# Fitting a nanobody to a bacterial uracil-DNA glycosylase-like protein

How does a binder grip a surface where charged and oily side chains lie intermingled? This site on a bacterial uracil-DNA glycosylase-like domain-containing protein spreads lysines, arginines, glutamates, amides and hydrocarbon groups across helices and loops. Covering hydrocarbon is favorable, but stripping water from a charge is costly unless a partner replaces it.

Target sequence: MRTLPDHLRKGMKLVIGGCNPSVSSVRVGHYYAGRGNEFWPILYESGVVPEPFDYHDDRRVIEFGIGLTDLVKRPTKGVEELKREDFAEGRIVLSQKLEEFAPHVVAFNGKLTYEQFAQRRCKYGIQKELLYGARVYVLPSTSGANNKFKNEKLLHFRKLAKLVAKVEKTREVQAN

Starting nanobody: EVQLVESGGGLVQAGGSLRLSCVASGIIEKNVMRAWYRQPPGNERDWVATIDDDDTDYADSVKGRFTVSRDNAKNTLYLQMNSLEPEDTATYYCWDSWDGIWGQGTLVTVSS

Folding the sequences together gives this model.
């Protein structure tokens, strides 16, 4: 089954996990390449990345300590096509990746993504519980199905950028 | 085991109103994202409306005419459909994000 590869390395400052790739993103071969998806503009506008990227640049985020993955690797037109088995397999596989790569912050793109991963209800924002030592942030989804409320999405991505910076600063102090 | 059952469909003239219900049975999680979809005859299933906690969202084609709501005490999701048009003719399905399940659907036919 053709899908998007993970962009992961050990000790990254941030890993962003989506629910699953869209069929259009897989056809193009890049993360968040769907028509109308606001991910890349918001990622720059919020300060999570220092340069304006589009989906062609998705592999380049690793240069800034940012990884990309998905909870479910099976592509669909929308999340409503995913089945219980997809989420069950995804929980196991993603848990193994997060334990192995040990990112400092994990951001879930979409409340559904985190709730399916953790099997727990949540609100947007910083979560109380750590995930293999990582701080956890739950973002509003950037998928095309819900493109209104861009300002609310941007606010959360800005808070994520601040969290990542804070976590990195704390780790620098402790290492010294 | 969680099951979703839609009801309230039927035949209605253009300009009319219908209220669809989706009753969830079994052990359910409350306030999770739930949605209405519809499948017009011979076409793919289209998104109509979503409710997640108290946040609602709608497809452009139904904004201002349709309202999604829920009653957690009755484990019921609602779709109030006003100012119905023939293009609203479809089988309407509810979907639950927690369990990843669909109801069986309820047919709405809007005549001119």
């Amino acid at each position: 089954m053709r899908t998007l590869p993970d962009h992961l390395r050990k000790g990254m400052k941030l890993v962003i996990g989506g629910c699953n790739p869209s069929v259009s993103s897989v056809r193009v071969g890049h993360y968040y390449a769907g028509r109308g998806n606001e991910f890349w503009p918001i990622l720059y506008e919020s300060g999570v990345v220092p340069e304006p990227f589009d989906y062609h640049d998705d592999r380049r985020v690793i240069e800034f300590g940012i990884g990309l993955t998905d909870l479910v690797k099976r592509p669909t037109k929308g999340v409503e096509e995913l089945k219980r088995e997809d989420f069950a397999e995804g929980r196991i596989v993603l848990s193994q990746k997060l334990e192995e790569f040990a990112p400092h912050v994990v951001a879930f793109n979409g409340k559904l993504t985190y709730e399916q991963f953790a099997q727990r209800r949540c609100k947007y924002g910083i979560q109380k519980e750590l995930l293999y030592g990582a701080r956890v942030y739950v973002l509003p989804s950037t998928s095309g199905a819900n493109n209104k409320f861009k300002n609310e999405k941007l606010l959360h991505f800005r808070k994520l950028a601040k969290l990542v910076a804070k976590v990195e600063k704390t780790r620098e102090v402790q290492a010294n | 085991e969680v099951q979703l059952v839609e009801s309230g469909g039927g035949l209605v003239q253009a300009g009319g109103s219908l209220r669809l219900s989706c009753v969830a049975s079994g052990i359910i999680e409350k306030n999770v994202m739930r949605a209405w979809y519809r499948q017009p005859p011979g076409n793919e299933r289209d998104w109509v409306a979503t409710i997640d906690d108290d946040d609602t969202d709608y497809a452009d084609s139904v904004k201002g005419r349709f309202t999604v709501s829920r009653d957690n005490a009755k484990n019921t999701l609602y779709l109030q459909m006003n100012s119905l048009e023939p293009e609203d003719t479809a089988t309407y399905y509810c979907w639950d994000s927690w369990d990843g399940i669909w109801g069986q659907g309820t047919l709405v036919t809007v005549s001119s």

Every structure and binding outcome here is a prediction, with no affinity experiment behind it. Numbering runs sequentially along each chain, not by an antibody scheme. Each variant is built from and compared with the template, the best design so far. CDR1, CDR2 and CDR3 are the nanobody's binding loops.

## Aspartate 57 to asparagine

The binder's Asp57, in CDR2, only grazes the target's Ala145, Asn146 and Lys148. The computed call on this swap: better.

Asn57 hydrogen-bonds to target Asn146 and rests against Phe149. A neutral amide can donate hydrogen bonds and is cheaper to bury than a carboxylate, which probably suits this loop. The variant becomes the template.

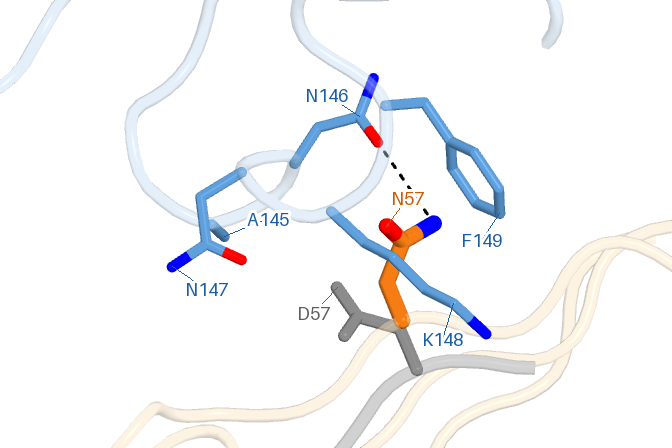
Aspartate 57 to asparagine, with the old side chain gray, the new one orange and target residues Ala145 through Phe149 blue. Dashes in these pictures mark polar contacts in a single prediction; the discussion ignores those that don't recur across predictions.

## Valine 32 to glutamine, aspartate 53 to glutamine, serine 97 to histidine

In CDR1, Val32 leans on target Arg121; in CDR2, Asp53 forms salt bridges with target Lys111 and Arg121; in CDR3, Ser97 makes a backbone hydrogen bond to target Gln116. Predicted binding goes down sharply.

No reliable pose emerges, so the new contacts are unknown. Removing Asp53's charge is a plausible cost, but the swaps cannot be separated.

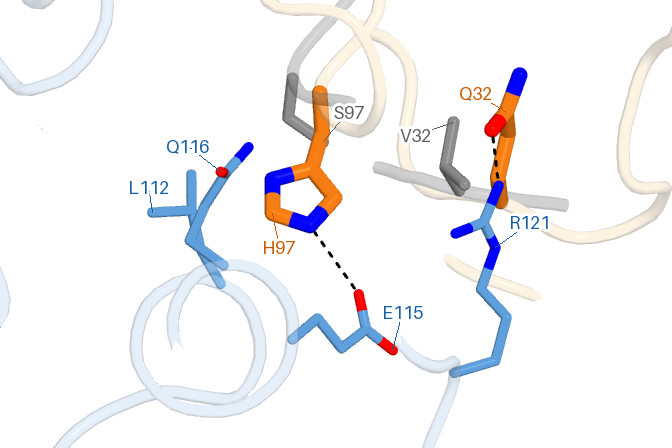
Serine 97 to histidine and valine 32 to glutamine, with target Leu112, Glu115, Gln116 and Arg121.

## Aspartate 53 to alanine, tyrosine 58 to phenylalanine, serine 97 to threonine

The binder's Asp53 pairs with target Lys111 and Arg121, and its Ser97 bonds to target Gln116, while Tyr58 in CDR2 has no lasting contact. These swaps seem to hurt modelled binding badly.

The binder's placement becomes uncertain. Alanine cannot form salt bridges and threonine adds a branch beside the backbone; either might contribute.

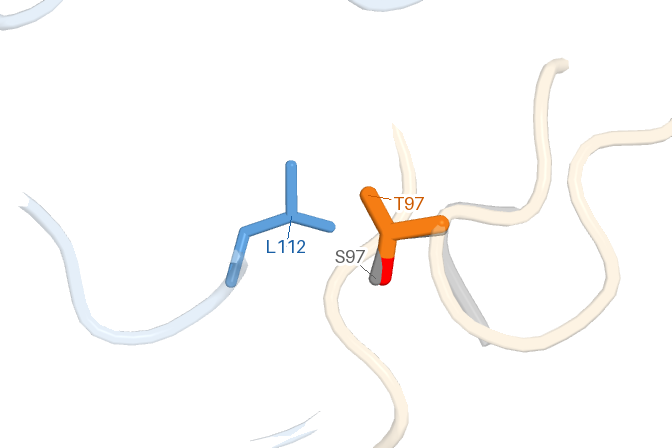
Serine 97 to threonine, with target Leu112.

## Lysine 30 to glutamine, methionine 33 to arginine, aspartate 52 to glutamate

In the template's CDR1, Lys30 brushes target Arg121 and Met33 has no steady partner. In CDR2, Asp52 forms salt bridges with target Lys111 and Arg121. Predicted affinity increases relative to the template.

Gln30 makes a backbone hydrogen bond to target Arg121, and Arg33 lies against target Leu112. Glu52 touches target Lys111 but loses both salt bridges and approaches the like charge of target Glu115. The CDR1 gains may outweigh that apparent cost, though no swap earns credit alone. All three carry forward.

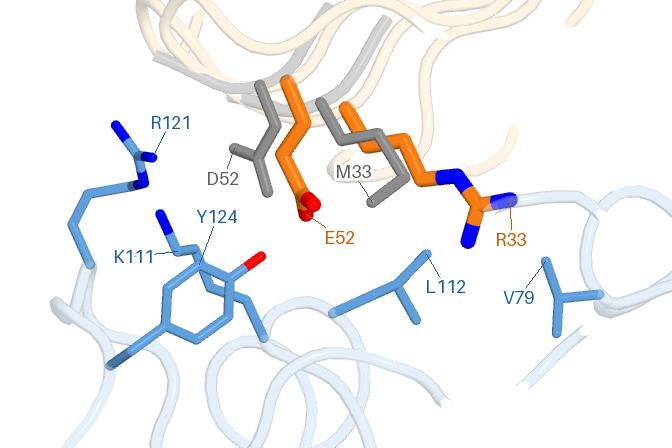
Aspartate 52 to glutamate and methionine 33 to arginine, with target Lys111, Leu112 and Arg121.

## Aspartate 55 to asparagine

Asp55, in CDR2, sits against target Phe149. The predicted call here: worse.

Asn55 keeps no steady contact, so losing touch with the ring probably matters, although the contacts do not explain why so similar a shape lets go. Asp55 stays.

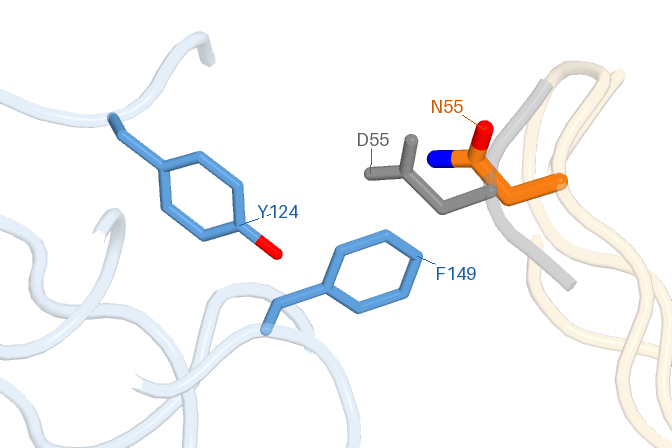
Aspartate 55 to asparagine, with target Tyr124 and Phe149.

## Glutamine 30 to phenylalanine, valine 32 to proline, asparagine 57 to aspartate

The binder's Gln30 and Val32 both engage target Arg121, and its Asn57 hydrogen-bonds to target Asn146. Computed binding drops steeply.

There is no dependable structure to inspect. Restoring Asp57 undoes an earlier gain, and proline may distort CDR1, but their shares are unknown.

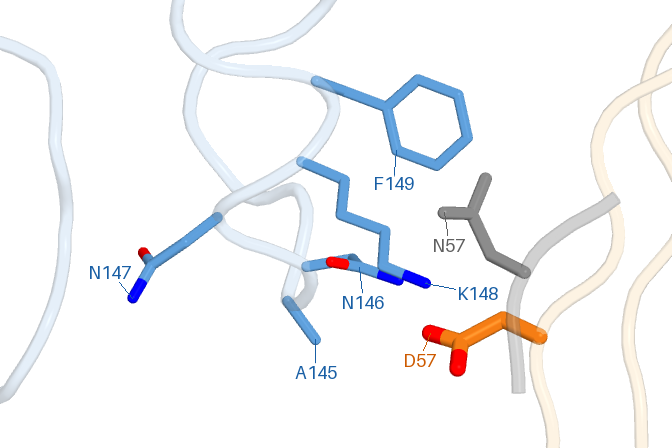
Asparagine 57 to aspartate, with target Ala145 through Phe149.

## Serine 97 to asparagine

The binder's Ser97 nestles against target Leu112 and makes its backbone hydrogen bond to target Gln116. This swap alone seems to damage predicted binding severely.

The pose is unresolved. Serine may occupy a tight space that a larger side chain cannot enter without shifting CDR3, which would also fit the histidine and threonine variants.

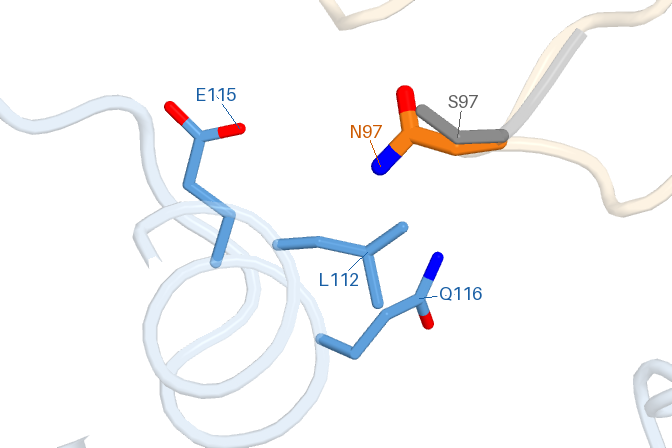
Serine 97 to asparagine, with target Leu112, Glu115 and Gln116.

## Glutamate 29 to tryptophan, threonine 56 to aspartate, tryptophan 95 to tyrosine

Glu29 in CDR1 touches target Arg121, Thr56 in CDR2 skims target Lys148 and Phe149, and Trp95 in CDR3 covers target Val79 and Glu80. Expected affinity falls far below the template's.

No trustworthy complex results. Tyrosine's smaller ring might cover Val79 less well, but the other swaps could equally be responsible.

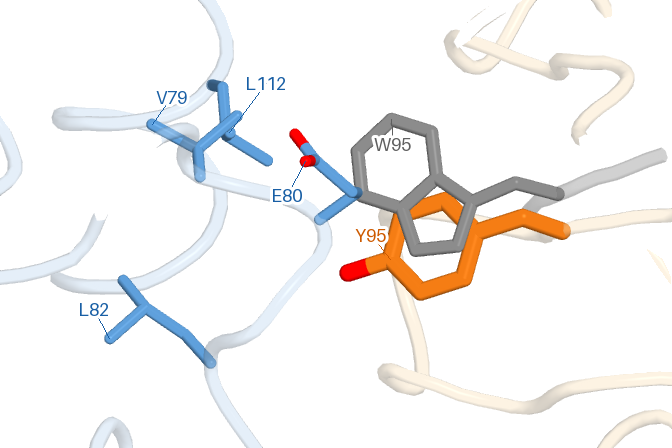
Tryptophan 95 to tyrosine, with target Val79, Glu80, Leu82 and Leu112.

## Glutamine 30 to tyrosine, arginine 33 to lysine, serine 97 to glycine

The binder's Gln30 bonds to target Arg121, while its Arg33 and Ser97 meet target Leu112, the serine also bonding to Gln116. The modelled call: far worse.

The binder finds no convincing position. Glycine cannot crowd anything, so if it contributes, lost packing or a looser loop is the likelier cause.

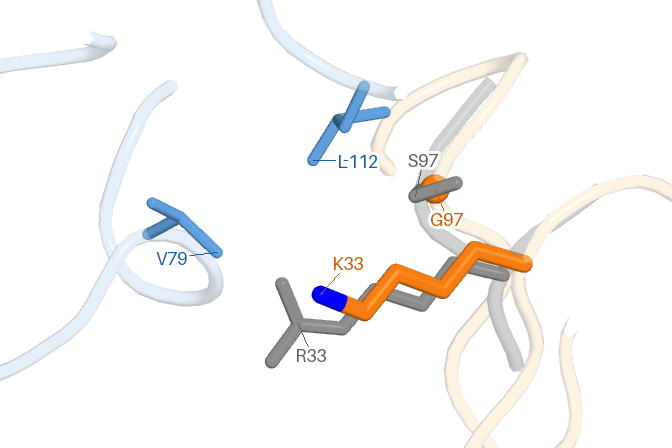
Serine 97 to glycine and arginine 33 to lysine, with target Val79 and Leu112.

## Valine 32 to aspartate

The binder's Val32 presses against target Arg121. Predicted binding goes down a long way.

An acid near arginine sounds attractive, yet no clear pose survives. Valine probably supplies nonpolar packing where a carboxylate is costly to dehydrate. The earlier glutamine and proline variants also fit a need for valine's shape and character.

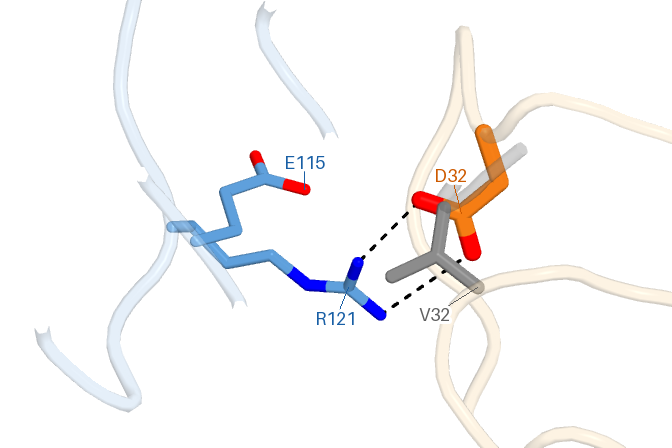
Valine 32 to aspartate, with target Glu115 and Arg121.

## Glutamate 29 to lysine, serine 97 to aspartate, aspartate 99 to serine

The binder's Glu29 touches target Arg121, its Ser97 meets target Leu112 and Gln116, and Asp99 in CDR3 forms a salt bridge with target Arg84. The combination seems to hurt computed binding greatly.

Without a reliable pose, several explanations remain: lysine may repel Arg121, the sensitive Ser97 is replaced, and Arg84 loses its charged partner.

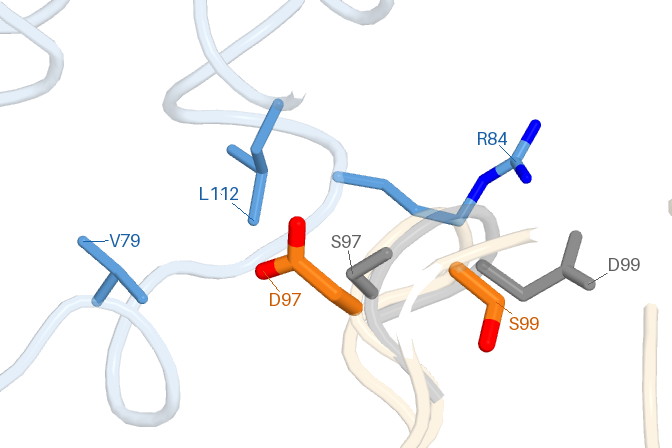
Serine 97 to aspartate and aspartate 99 to serine, laid onto the template's pose, with target Val79, Arg84 and Leu112.

## Glutamate 29 to tyrosine, arginine 33 to isoleucine, glutamate 52 to arginine

The binder's Glu29, Arg33 and Glu52 contact target Arg121, Leu112 and Lys111 respectively, with Glu52 also near target Glu115. Predicted affinity decreases steeply relative to the template.

The new contacts cannot be read. Arg52 might trade repulsion from Glu115 for repulsion from Lys111, though its effect is not isolated.

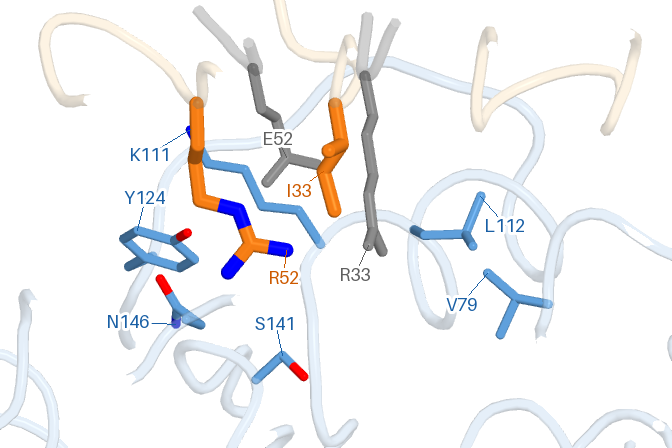
Glutamate 52 to arginine and arginine 33 to isoleucine, with target Val79, Lys111, Leu112 and Tyr124.

## Glutamate 52 to alanine, aspartate 53 to tyrosine, threonine 56 to tyrosine

Within CDR2, Glu52 touches target Lys111, Asp53 bridges to target Lys111 and Arg121, and Thr56 grazes target Lys148 and Phe149. The computed call: much worse.

The complex is poorly defined. As in the other variants lacking Asp53, losing negative charge beside these basic residues is a reasonable but unproven explanation.

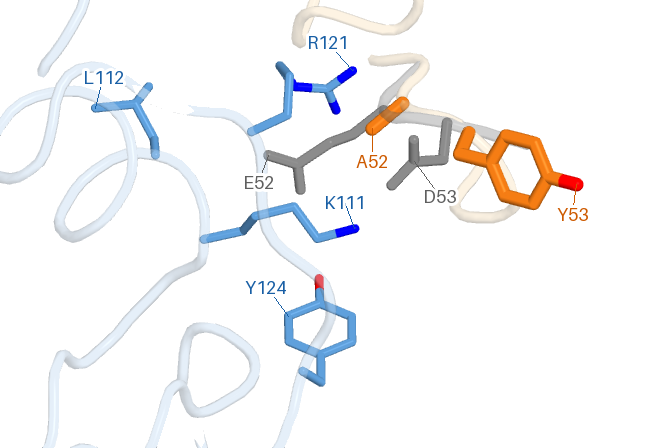
Glutamate 52 to alanine and aspartate 53 to tyrosine, laid onto the template's pose, with target Lys111, Leu112, Arg121 and Tyr124.

## Asparagine 31 to proline

Asn31, in CDR1, makes a backbone hydrogen bond to target Arg121. Modelled binding falls sharply.

No credible pose remains. Proline restricts backbone angles and lacks an amide hydrogen, so it may disrupt the loop shape that holds Arg121.

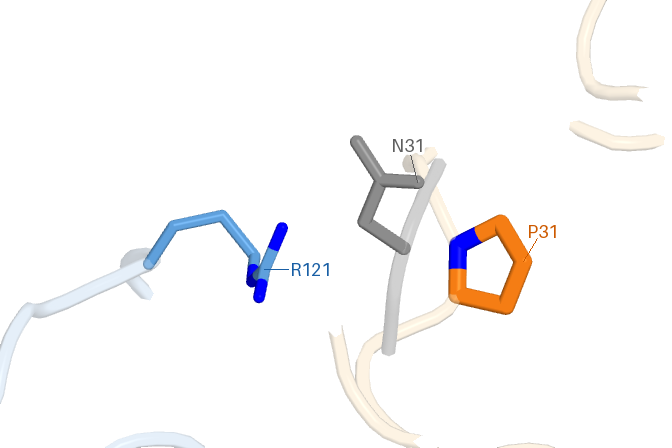
Asparagine 31 to proline, laid onto the template's pose, with target Arg121.

## Arginine 33 to threonine

The binder's Arg33 lies against target Leu112. This swap seems to weaken predicted binding drastically.

The geometry is uncertain, but threonine may be too short to reach Leu112, which arginine touches, as does methionine in the starting design. The lysine and isoleucine variants carry other swaps, so they cannot test this cleanly.

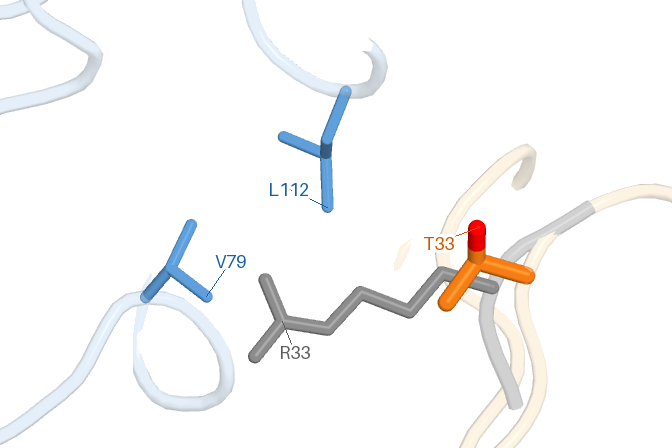
Arginine 33 to threonine, with target Val79 and Leu112.

## Glycine 100 to methionine

Gly100, in CDR3, has no consistent contact with the target. Predicted affinity increases greatly relative to the template.

Met100 settles against target Leu82, Arg84 and Phe87. Its flexible, nonpolar side chain probably covers a hydrophobic patch that glycine leaves unused. The swap is kept.

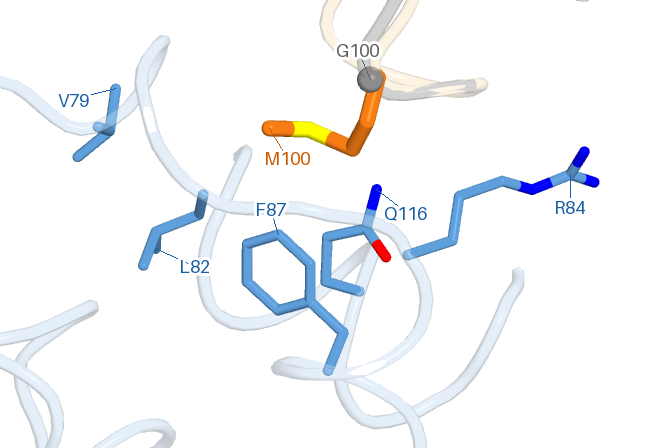
Glycine 100 to methionine, with target Leu82, Arg84 and Phe87.

## What this target wants

The best design overall is the Met100 variant, which also carries Gln30, Arg33, Glu52 and Asn57. It is predicted to bind far better than the start, with a confidently modelled interface.

Final sequence: EVQLVESGGGLVQAGGSLRLSCVASGIIEQNVRRAWYRQPPGNERDWVATIEDDDTNYADSVKGRFTVSRDNAKNTLYLQMNSLEPEDTATYYCWDSWDMIWGQGTLVTVSS

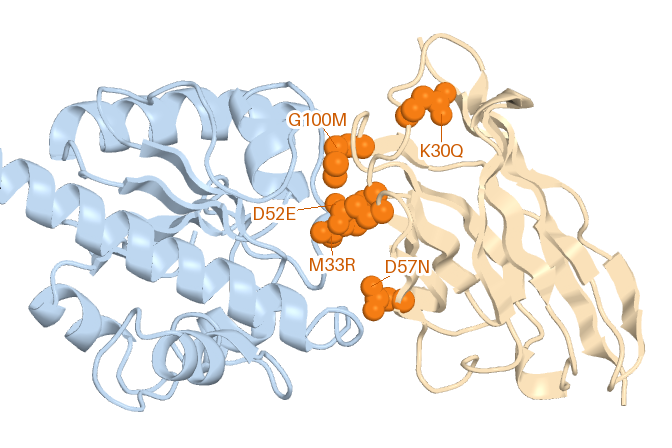
The final complex, with the target pale blue, the binder pale orange and side chains that differ from the start as orange spheres.

In CDR3, the predictions favor a long nonpolar residue at 100 against target Leu82 and Phe87, and serine at 97 beside target Leu112. The binder's Trp95 and Trp98 add aromatic packing, and its Asp99 pairs with target Arg84. From the framework, Tyr37 and Trp102 meet target Glu80, and Glu44 pairs with target Lys77. None of these supporting residues is tested alone.

In CDR1 and CDR2, the predictions favor valine at 32 and an undisturbed backbone against target Arg121, a long side chain such as arginine at 33, and probably an acid at 53 for target Lys111 and Arg121. They prefer an amide at 57 but aspartate at 55, so the same swap can have opposite effects at nearby positions. They argue against proline at 31, aspartate at 32, threonine at 33 and replacing Ser97.